# Reading the interface of a minibinder against an H-NS family protein

The target is an H-NS family nucleoid-associated regulatory protein from Enterobacteriaceae, or possibly one domain of it: MSEHNDYESCAVIMCERRKATAVLRKIPPENLEQLINMWSDIAQKAAATKRFMEEHNITADEALQIFENLFGPSTKSKSTFGKVKYRIEVDGKSITWTGKGRRPAAFAEMSDDELKKYEIS

The starting design is an 89-residue minibinder with four helices: SPSPAEQLAQFLQEQFERVKKILGPENEEKAKRVIKIILLMMLVMDPQAAMQMMIIILGILAQEGMSDEELKELEKEMEEALKKKLAAQ

Here is the predicted structure of the unmutated complex.
Amino acid sequence: MSEHNDYESCAVIMCERRKATAVLRKIPPENLEQLINMWSDIAQKAAATKRFMEEHNITADEALQIFENLFGPSTKSKSTFGKVKYRIEVDGKSITWTGKGRRPAAFAEMSDDELKKYEIS
Amino acid sequence: SPSPAEQLAQFLQEQFERVKKILGPENEEKAKRVIKIILLMMLVMDPQAAMQMMIIILGILAQEGMSDEELKELEKEMEEALKKKLAAQ
Repeated sequence: MSEHNDYESCAVIMCERRKATAVLRKIPPENLEQLINMWSDIAQKAAATKRFMEEHNITADEALQIFENLFGPSTKSKSTFGKVKYRIEVDGKSITWTGKGRRPAAFAEMSDDELKKYEIS
Repeated sequence: SPSPAEQLAQFLQEQFERVKKILGPENEEKAKRVIKIILLMMLVMDPQAAMQMMIIILGILAQEGMSDEELKELEKEMEEALKKKLAAQ
């Protein structure tokens, strides 16, 4: 008698499989092969990476910390947090202001209520 | 040559770029959540179950998309499963 993974739920797998089946029926046949190949490649690389993490004793806490460093709030790894209080994106450029001193032109005509929309804390 | 932590970071970043390309640039936060869900599945599930679940979820995301609420619920379920697994060790 085979042991099953206790953390796997049959109901979860069946629900997601029914959703995937409905979605896959809508994909044009010519696109389906490429999509399946790309997803299979991602899944195979994830499985290989899991084995790599186990071989090198990367803990769950360490793995999640690595994720947070890459993608967490305040996600730019080389950003300086100084005393910046407001940020707005204009034409792909980030314009910041400490909230003190002269307002940059990007914030010049904003009310205090409008400034709250761009507050980063 | 890269350390094990650096290799994991490279994997996560590479898959993030692929998922972001699939979902479109306006869905960057959704792409980050998908990557976290993949990582949580890697931490919680055995490799074959995780691989099958990832294929199904990625297929759903590519065609119809799960809502942000559905993805948040899945993330919470996977986080809870991880906590139970770690507590059992």

The site is mostly helical and rich in hydrophobic side chains. Binder helices 1 and 2 meet the target from Met38 to Phe71, including Trp39, Phe52 and Phe67, while helices 3 and 4 also reach the target's segment around Lys19. Salt bridges involve target Lys19, Asp41 and Glu68.

All structures and binding effects here are computed, not measured at the bench. Each trial mutates the binder, working from the best design so far.

## Trial 1: p.Phe16Leu

Relative to the starting design, p.Phe16Leu makes the predicted interaction far weaker. Binder Phe16 rests against target Phe71, whereas the leucine variant cannot be placed reliably. A smaller, aliphatic side chain probably substitutes poorly for that aromatic pairing, and Phe16 stays.

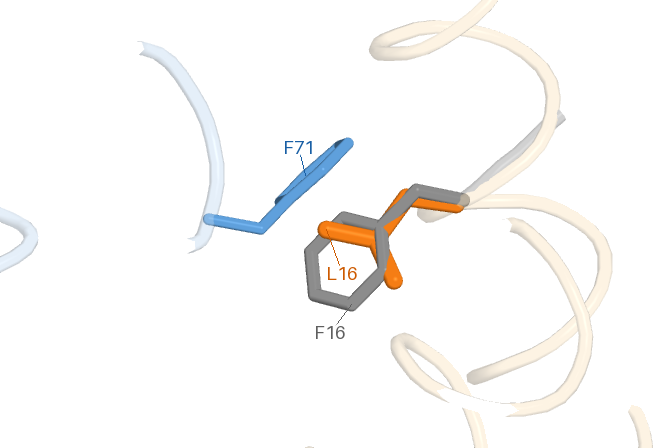
The p.Phe16Leu variant is laid onto the earlier design's pose beside target Phe71, with the old side chain gray, the new one orange and the target blue. These views use one predicted model apiece and draw its polar contacts as dashes; some don't hold up in repeat predictions, and the text doesn't count them.

## Trial 2: p.Leu12Met + p.Leu82Met

For modelled binding, p.Leu12Met + p.Leu82Met is severely detrimental. Binder Leu12 sits against target Phe67 and Leu70, and Leu82, in helix 4, against target Ala60. The mutant gives no dependable complex. Flexible methionines may fit these surfaces less well, but neither mutation can be blamed individually, and both are dropped.

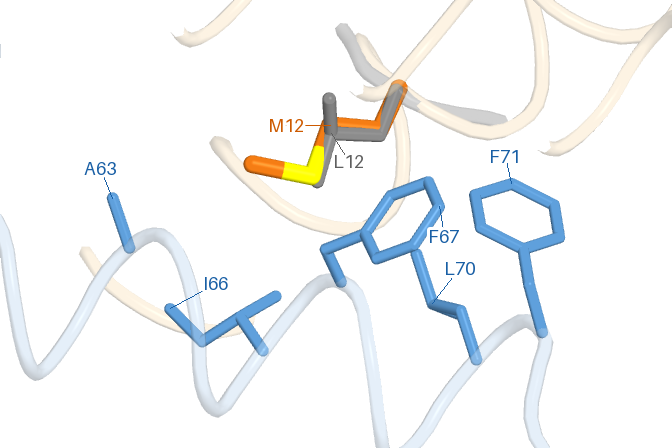
Mutation p.Leu12Met is shown with target Ala63, Ile66, Phe67, Leu70 and Phe71.

## Trial 3: p.Gln7Thr + p.Pro47Thr

The p.Gln7Thr + p.Pro47Thr variant is predicted to perform better than the starting design. Binder Thr7 keeps glutamine's contact with target Phe52. In the binder's loop, Thr47 meets target Lys50 as proline does and adds target Ala47, which binder Met51 now reaches too.

Binder Lys85 loses an unfavorable approach to target Lys50, while binder Ala62 leaves target Leu35. A better-seated loop could explain the gain, though the mutations are not separated. Both carry forward.

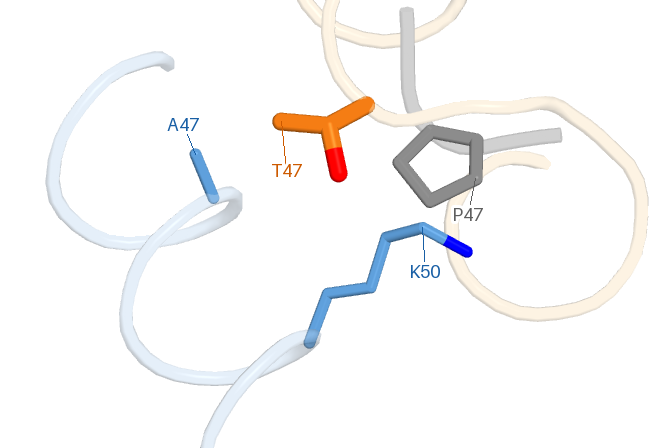
Mutation p.Pro47Thr is shown with target Ala47 and Lys50.

## Trial 4: p.Leu12Tyr

With p.Leu12Tyr, predicted binding is preserved. Tyrosine retains leucine's contacts with target Phe67, Leu70 and Phe71, adds Ile66, and hydrogen-bonds to the target backbone at Ala63. Other helix 1 contacts come and go, perhaps offsetting these additions. Leu12 stays.

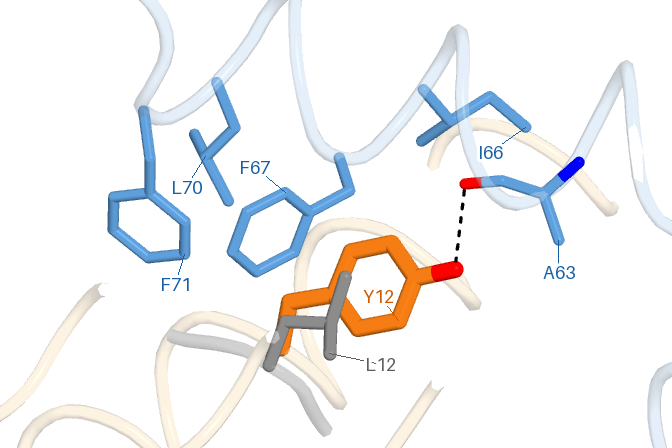
Mutation p.Leu12Tyr appears among target Ala63, Ile66, Phe67, Leu70 and Phe71.

## Trial 5: p.Met42Ala

Variant p.Met42Ala is modelled as a badly compromised binder. Met42, in binder helix 2, lies across target Ala46, Thr49 and Lys50. Alanine keeps the backbone hydrogen bond to Lys50 but gives up that packing, which suggests that the long nonpolar side chain matters. Met42 stays.

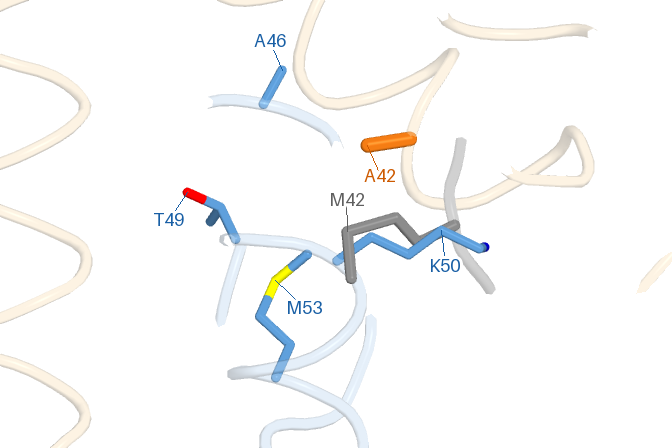
Mutation p.Met42Ala is shown with target Ala46, Thr49, Lys50 and Met53.

## Trial 6: p.Glu64Met

In the prediction, p.Glu64Met seems to help binding. Glu64, in binder helix 3, has no consistent partner, whereas methionine reaches target Val23. Replacing a charge with a nonpolar chain plausibly suits that hydrophobic spot. The mutation carries forward.

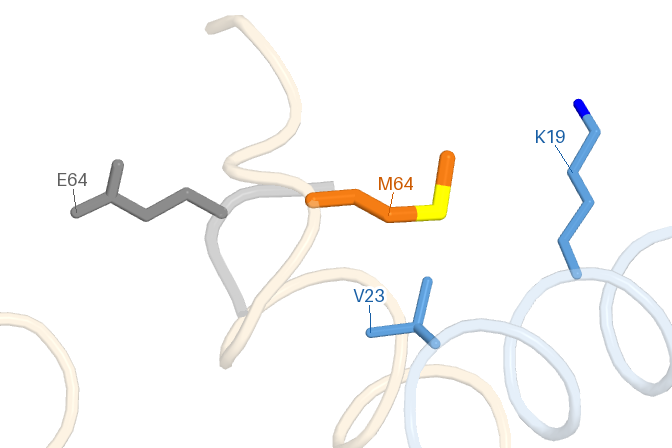
Mutation p.Glu64Met appears beside target Lys19 and Val23.

## Trial 7: p.Leu40Met

Relative to the best design so far, p.Leu40Met makes the computed interaction much weaker. Either side chain, in binder helix 2, only grazes target Leu64. The binder shifts on the target, but local contacts do not explain so large a loss. Leu40 stays.

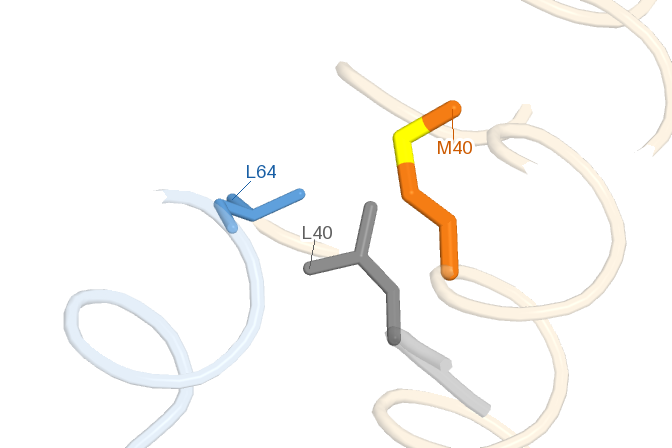
Mutation p.Leu40Met is shown with target Leu64.

## Trial 8: p.Arg18Trp

For predicted binding, p.Arg18Trp is strongly detrimental. Binder Arg18 forms a salt bridge with target Asp41, close to the like charge of target Lys45. Tryptophan instead leans on target Trp39 and Ile42, the binder moves, and its Ile22 loses target Met38. The bulky ring may be displacing the binder, so the lost salt bridge need not be the cause. Arg18 stays.

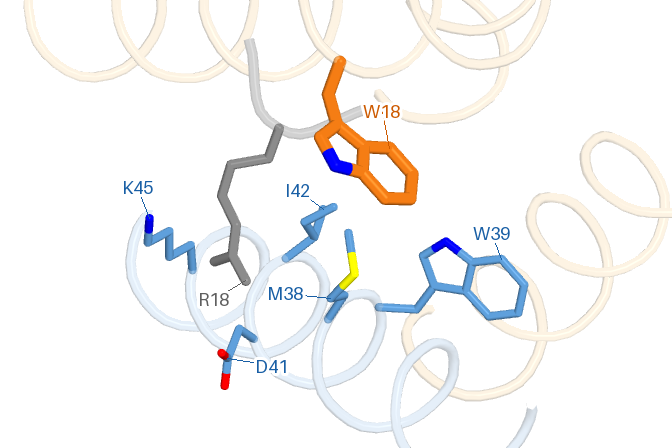
Mutation p.Arg18Trp appears among target Met38, Trp39, Asp41, Ile42 and Lys45.

## Trial 9: p.Leu8Phe + p.Lys36Glu

The p.Leu8Phe + p.Lys36Glu variant is expected to perform far worse than the best design so far. Binder Leu8 nestles among target Met53, Ile58, Ala63 and Ile66, while binder Lys36 lies along target Phe67 and pairs with Glu68. The mutant's placement is too uncertain to read. Crowding by phenylalanine and repulsion between glutamates are both plausible, and neither mutation is kept.

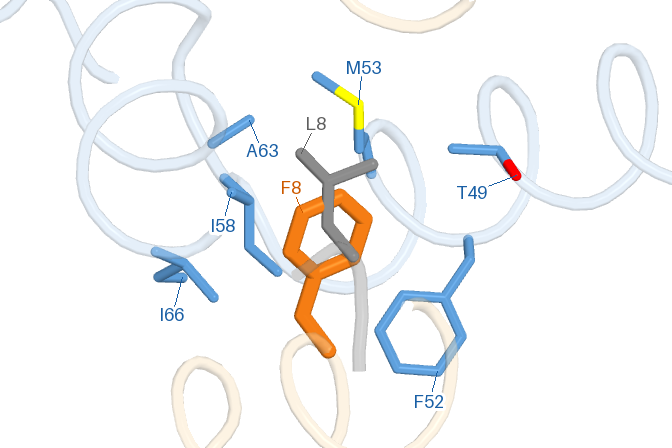
Mutation p.Leu8Phe is shown with target Thr49, Phe52, Met53, Ile58, Ala63 and Ile66.

## Trial 10: p.Lys32Pro

With p.Lys32Pro, modelled binding is diminished. Both residues contact target Phe71, but the binder settles differently, its Phe11 trading target Lys45 and Ala46 for Phe52. Proline lacks a backbone amide hydrogen and may distort helix 2. Lys32 stays.

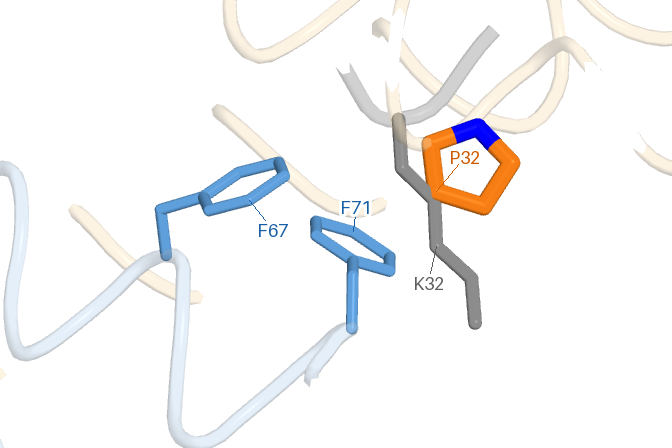
Mutation p.Lys32Pro appears beside target Phe67 and Phe71.

## Trial 11: p.Phe16Tyr + p.Ala50Glu + p.Ile57Met

Variant p.Phe16Tyr + p.Ala50Glu + p.Ile57Met is predicted to be an improved binder. Binder Tyr16 keeps a ring against target Phe71, and binder Met51 gains target Ala46. Positions 50 and 57, in binder helix 3, make no persistent target contact before or after. The contacts do not reveal which mutation helps, and all three carry forward.

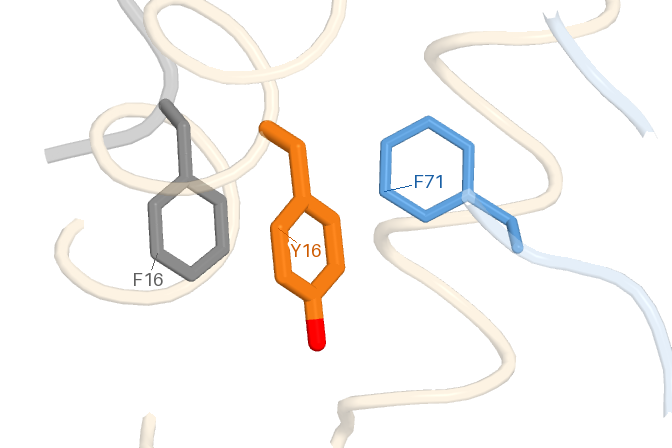
Mutation p.Phe16Tyr is shown with target Phe71.

## Trial 12: p.Ala5Lys

As computed, p.Ala5Lys seems neutral for binding. Binder Ala5 only brushes target Ile66, while lysine contacts it more fully and forms a salt bridge with target Glu62. Binder Ala9 loses target Leu70, however, which may cancel any benefit. Ala5 stays.

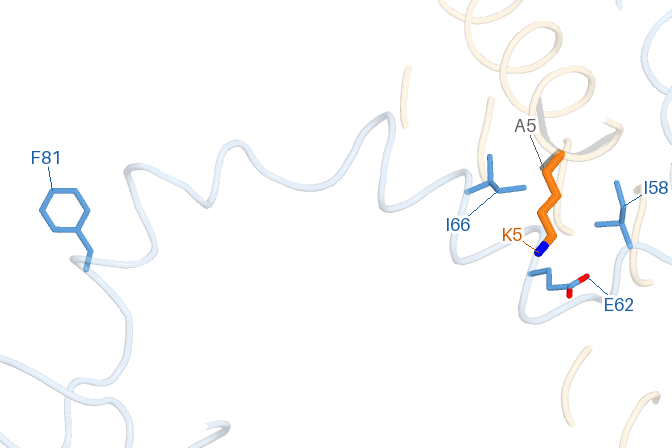
Mutation p.Ala5Lys appears with target Ile58, Glu62, Ile66 and Phe81.

## Trial 13: p.Ala88Ser

Relative to the best design so far, p.Ala88Ser makes the predicted interaction neither stronger nor weaker. Neither residue, near the binder's C terminus, steadily engages the target, which fits the result. Ala88 stays.

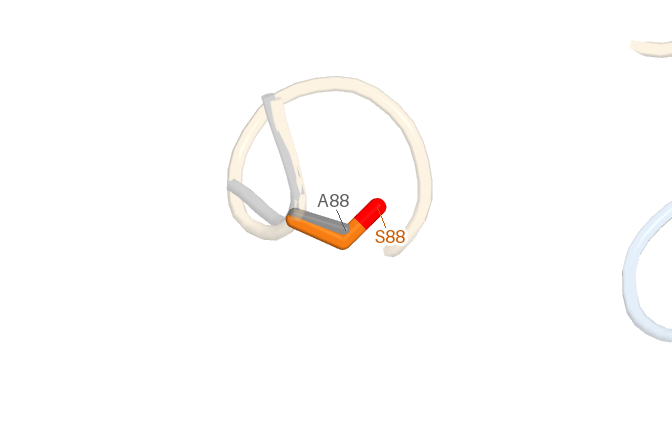
Mutation p.Ala88Ser is shown with the old binder laid onto the new pose and no target residue close enough to draw.

## Trial 14: p.Arg18Gln + p.Gln48Phe

For modelled binding, p.Arg18Gln + p.Gln48Phe is neutral. Binder Gln18 merely skims target Ile42, giving up both the attraction to Asp41 and the repulsion from Lys45. Binder Phe48 still covers target Ala47, Lys50 and Arg51 but loses glutamine's hydrogen bond to Arg51. These polar links appear dispensable, unless the mutations compensate for each other. Neither is kept.

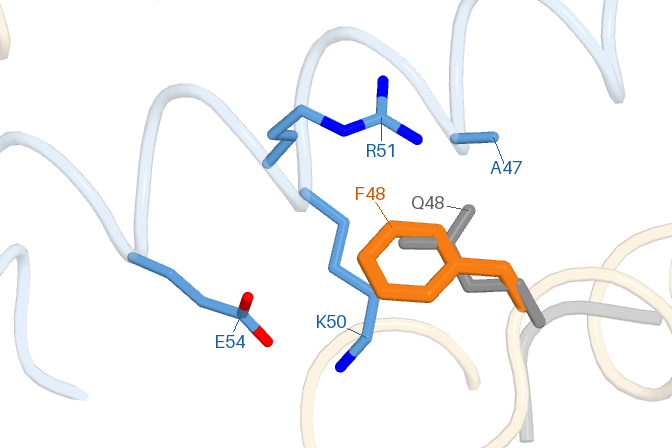
Mutation p.Gln48Phe is shown with target Ala47, Lys50, Arg51 and Glu54.

## Trial 15: p.Glu6His

The p.Glu6His variant is predicted to perform on par with the best design so far. This position in binder helix 1 has no regular target partner with either side chain, so its charge probably matters little. Glu6 stays.

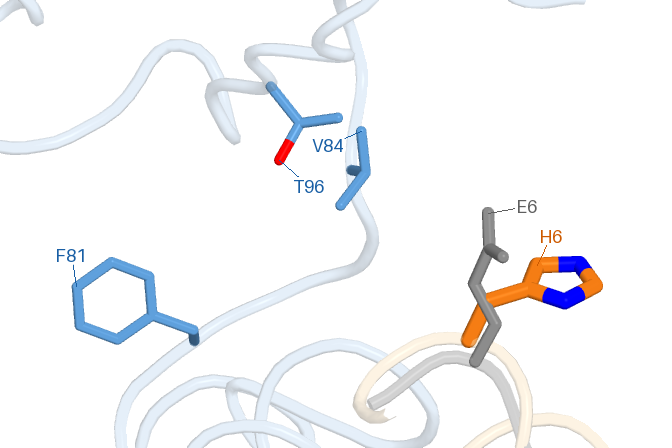
Mutation p.Glu6His appears with target Phe81, Val84 and Thr96.

## Trial 16: p.Gln52Asp + p.Leu74Ala

With p.Gln52Asp + p.Leu74Ala, computed binding is preserved. Binder Asp52 keeps target Ala43 but loses Ala47, and shortening binder Leu74 nearly removes its contact with target Ile13. Those contacts seem to contribute little. Neither mutation carries forward.

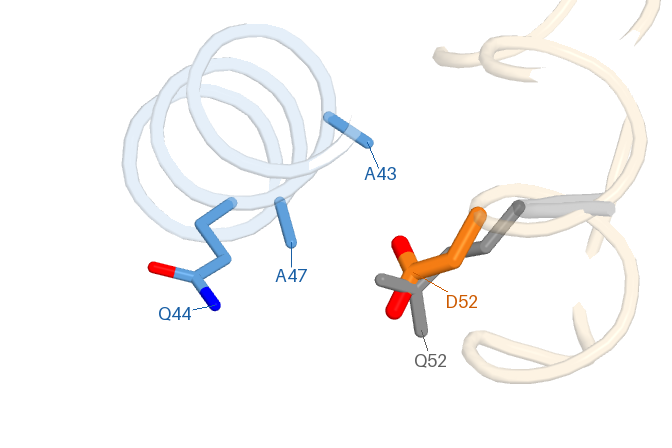
Mutation p.Gln52Asp is shown with target Ala43, Gln44 and Ala47.

## Trial 17: p.Phe11Tyr

Variant p.Phe11Tyr is modelled as a binder equivalent to the best design so far. Both rings lie over target Lys45, Ala46 and Thr49, and the hydroxyl gains no hydrogen bond to the target, so the shared ring probably does the work. Phe11 stays.

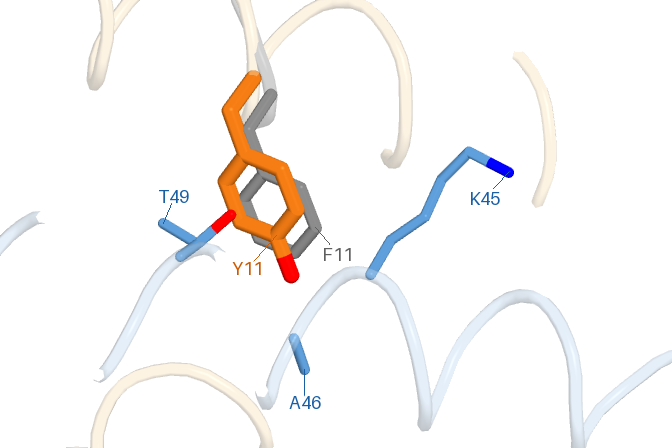
Mutation p.Phe11Tyr appears beside target Lys45, Ala46 and Thr49.

## The final design and what the target wants

The overall best design comes from trial 11 and is predicted to bind far better than the start. It carries p.Gln7Thr + p.Phe16Tyr + p.Pro47Thr + p.Ala50Glu + p.Ile57Met + p.Glu64Met.

Final sequence: SPSPAETLAQFLQEQYERVKKILGPENEEKAKRVIKIILLMMLVMDTQAEMQMMIIMLGILAQMGMSDEELKELEKEMEEALKKKLAAQ

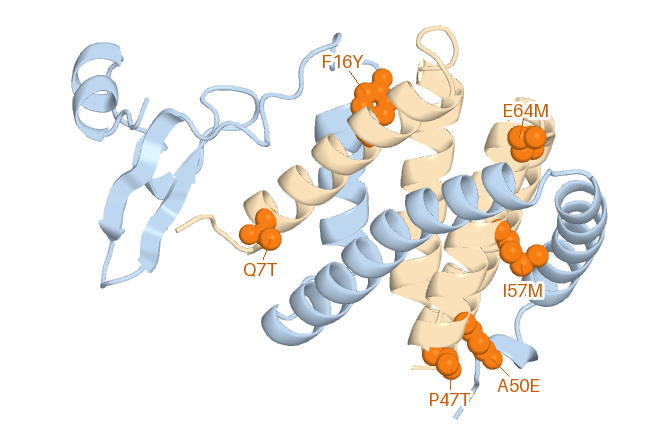
The final complex shows the target in pale blue and the binder in pale orange, with side chains that differ from the start as orange spheres.

The predictions favor well-fitted hydrophobic contacts along the target's helices. On the binder, that means an aromatic ring at position 16 against target Phe71, and a long nonpolar side chain at 42 across target Ala46, Thr49 and Lys50. Methionine at 64 is the only gain isolated to one mutation; it first meets target Val23 and, in the final complex, Ile27.

Binder position 12 accepts leucine or tyrosine, and position 11 phenylalanine or tyrosine. Support for binder Leu8, Lys36 and Leu82, and for the new Thr7, Thr47, Tyr16, Glu50 and Met57, comes only from combined mutations.

The predictions disfavor leucine at binder position 16, tryptophan at 18, proline at 32, methionine at 40 and alanine at 42. An extra salt bridge or hydrogen bond brings no clear predicted gain at positions 5 and 12, so preserving the hydrophobic fit and the seating of the helices comes first.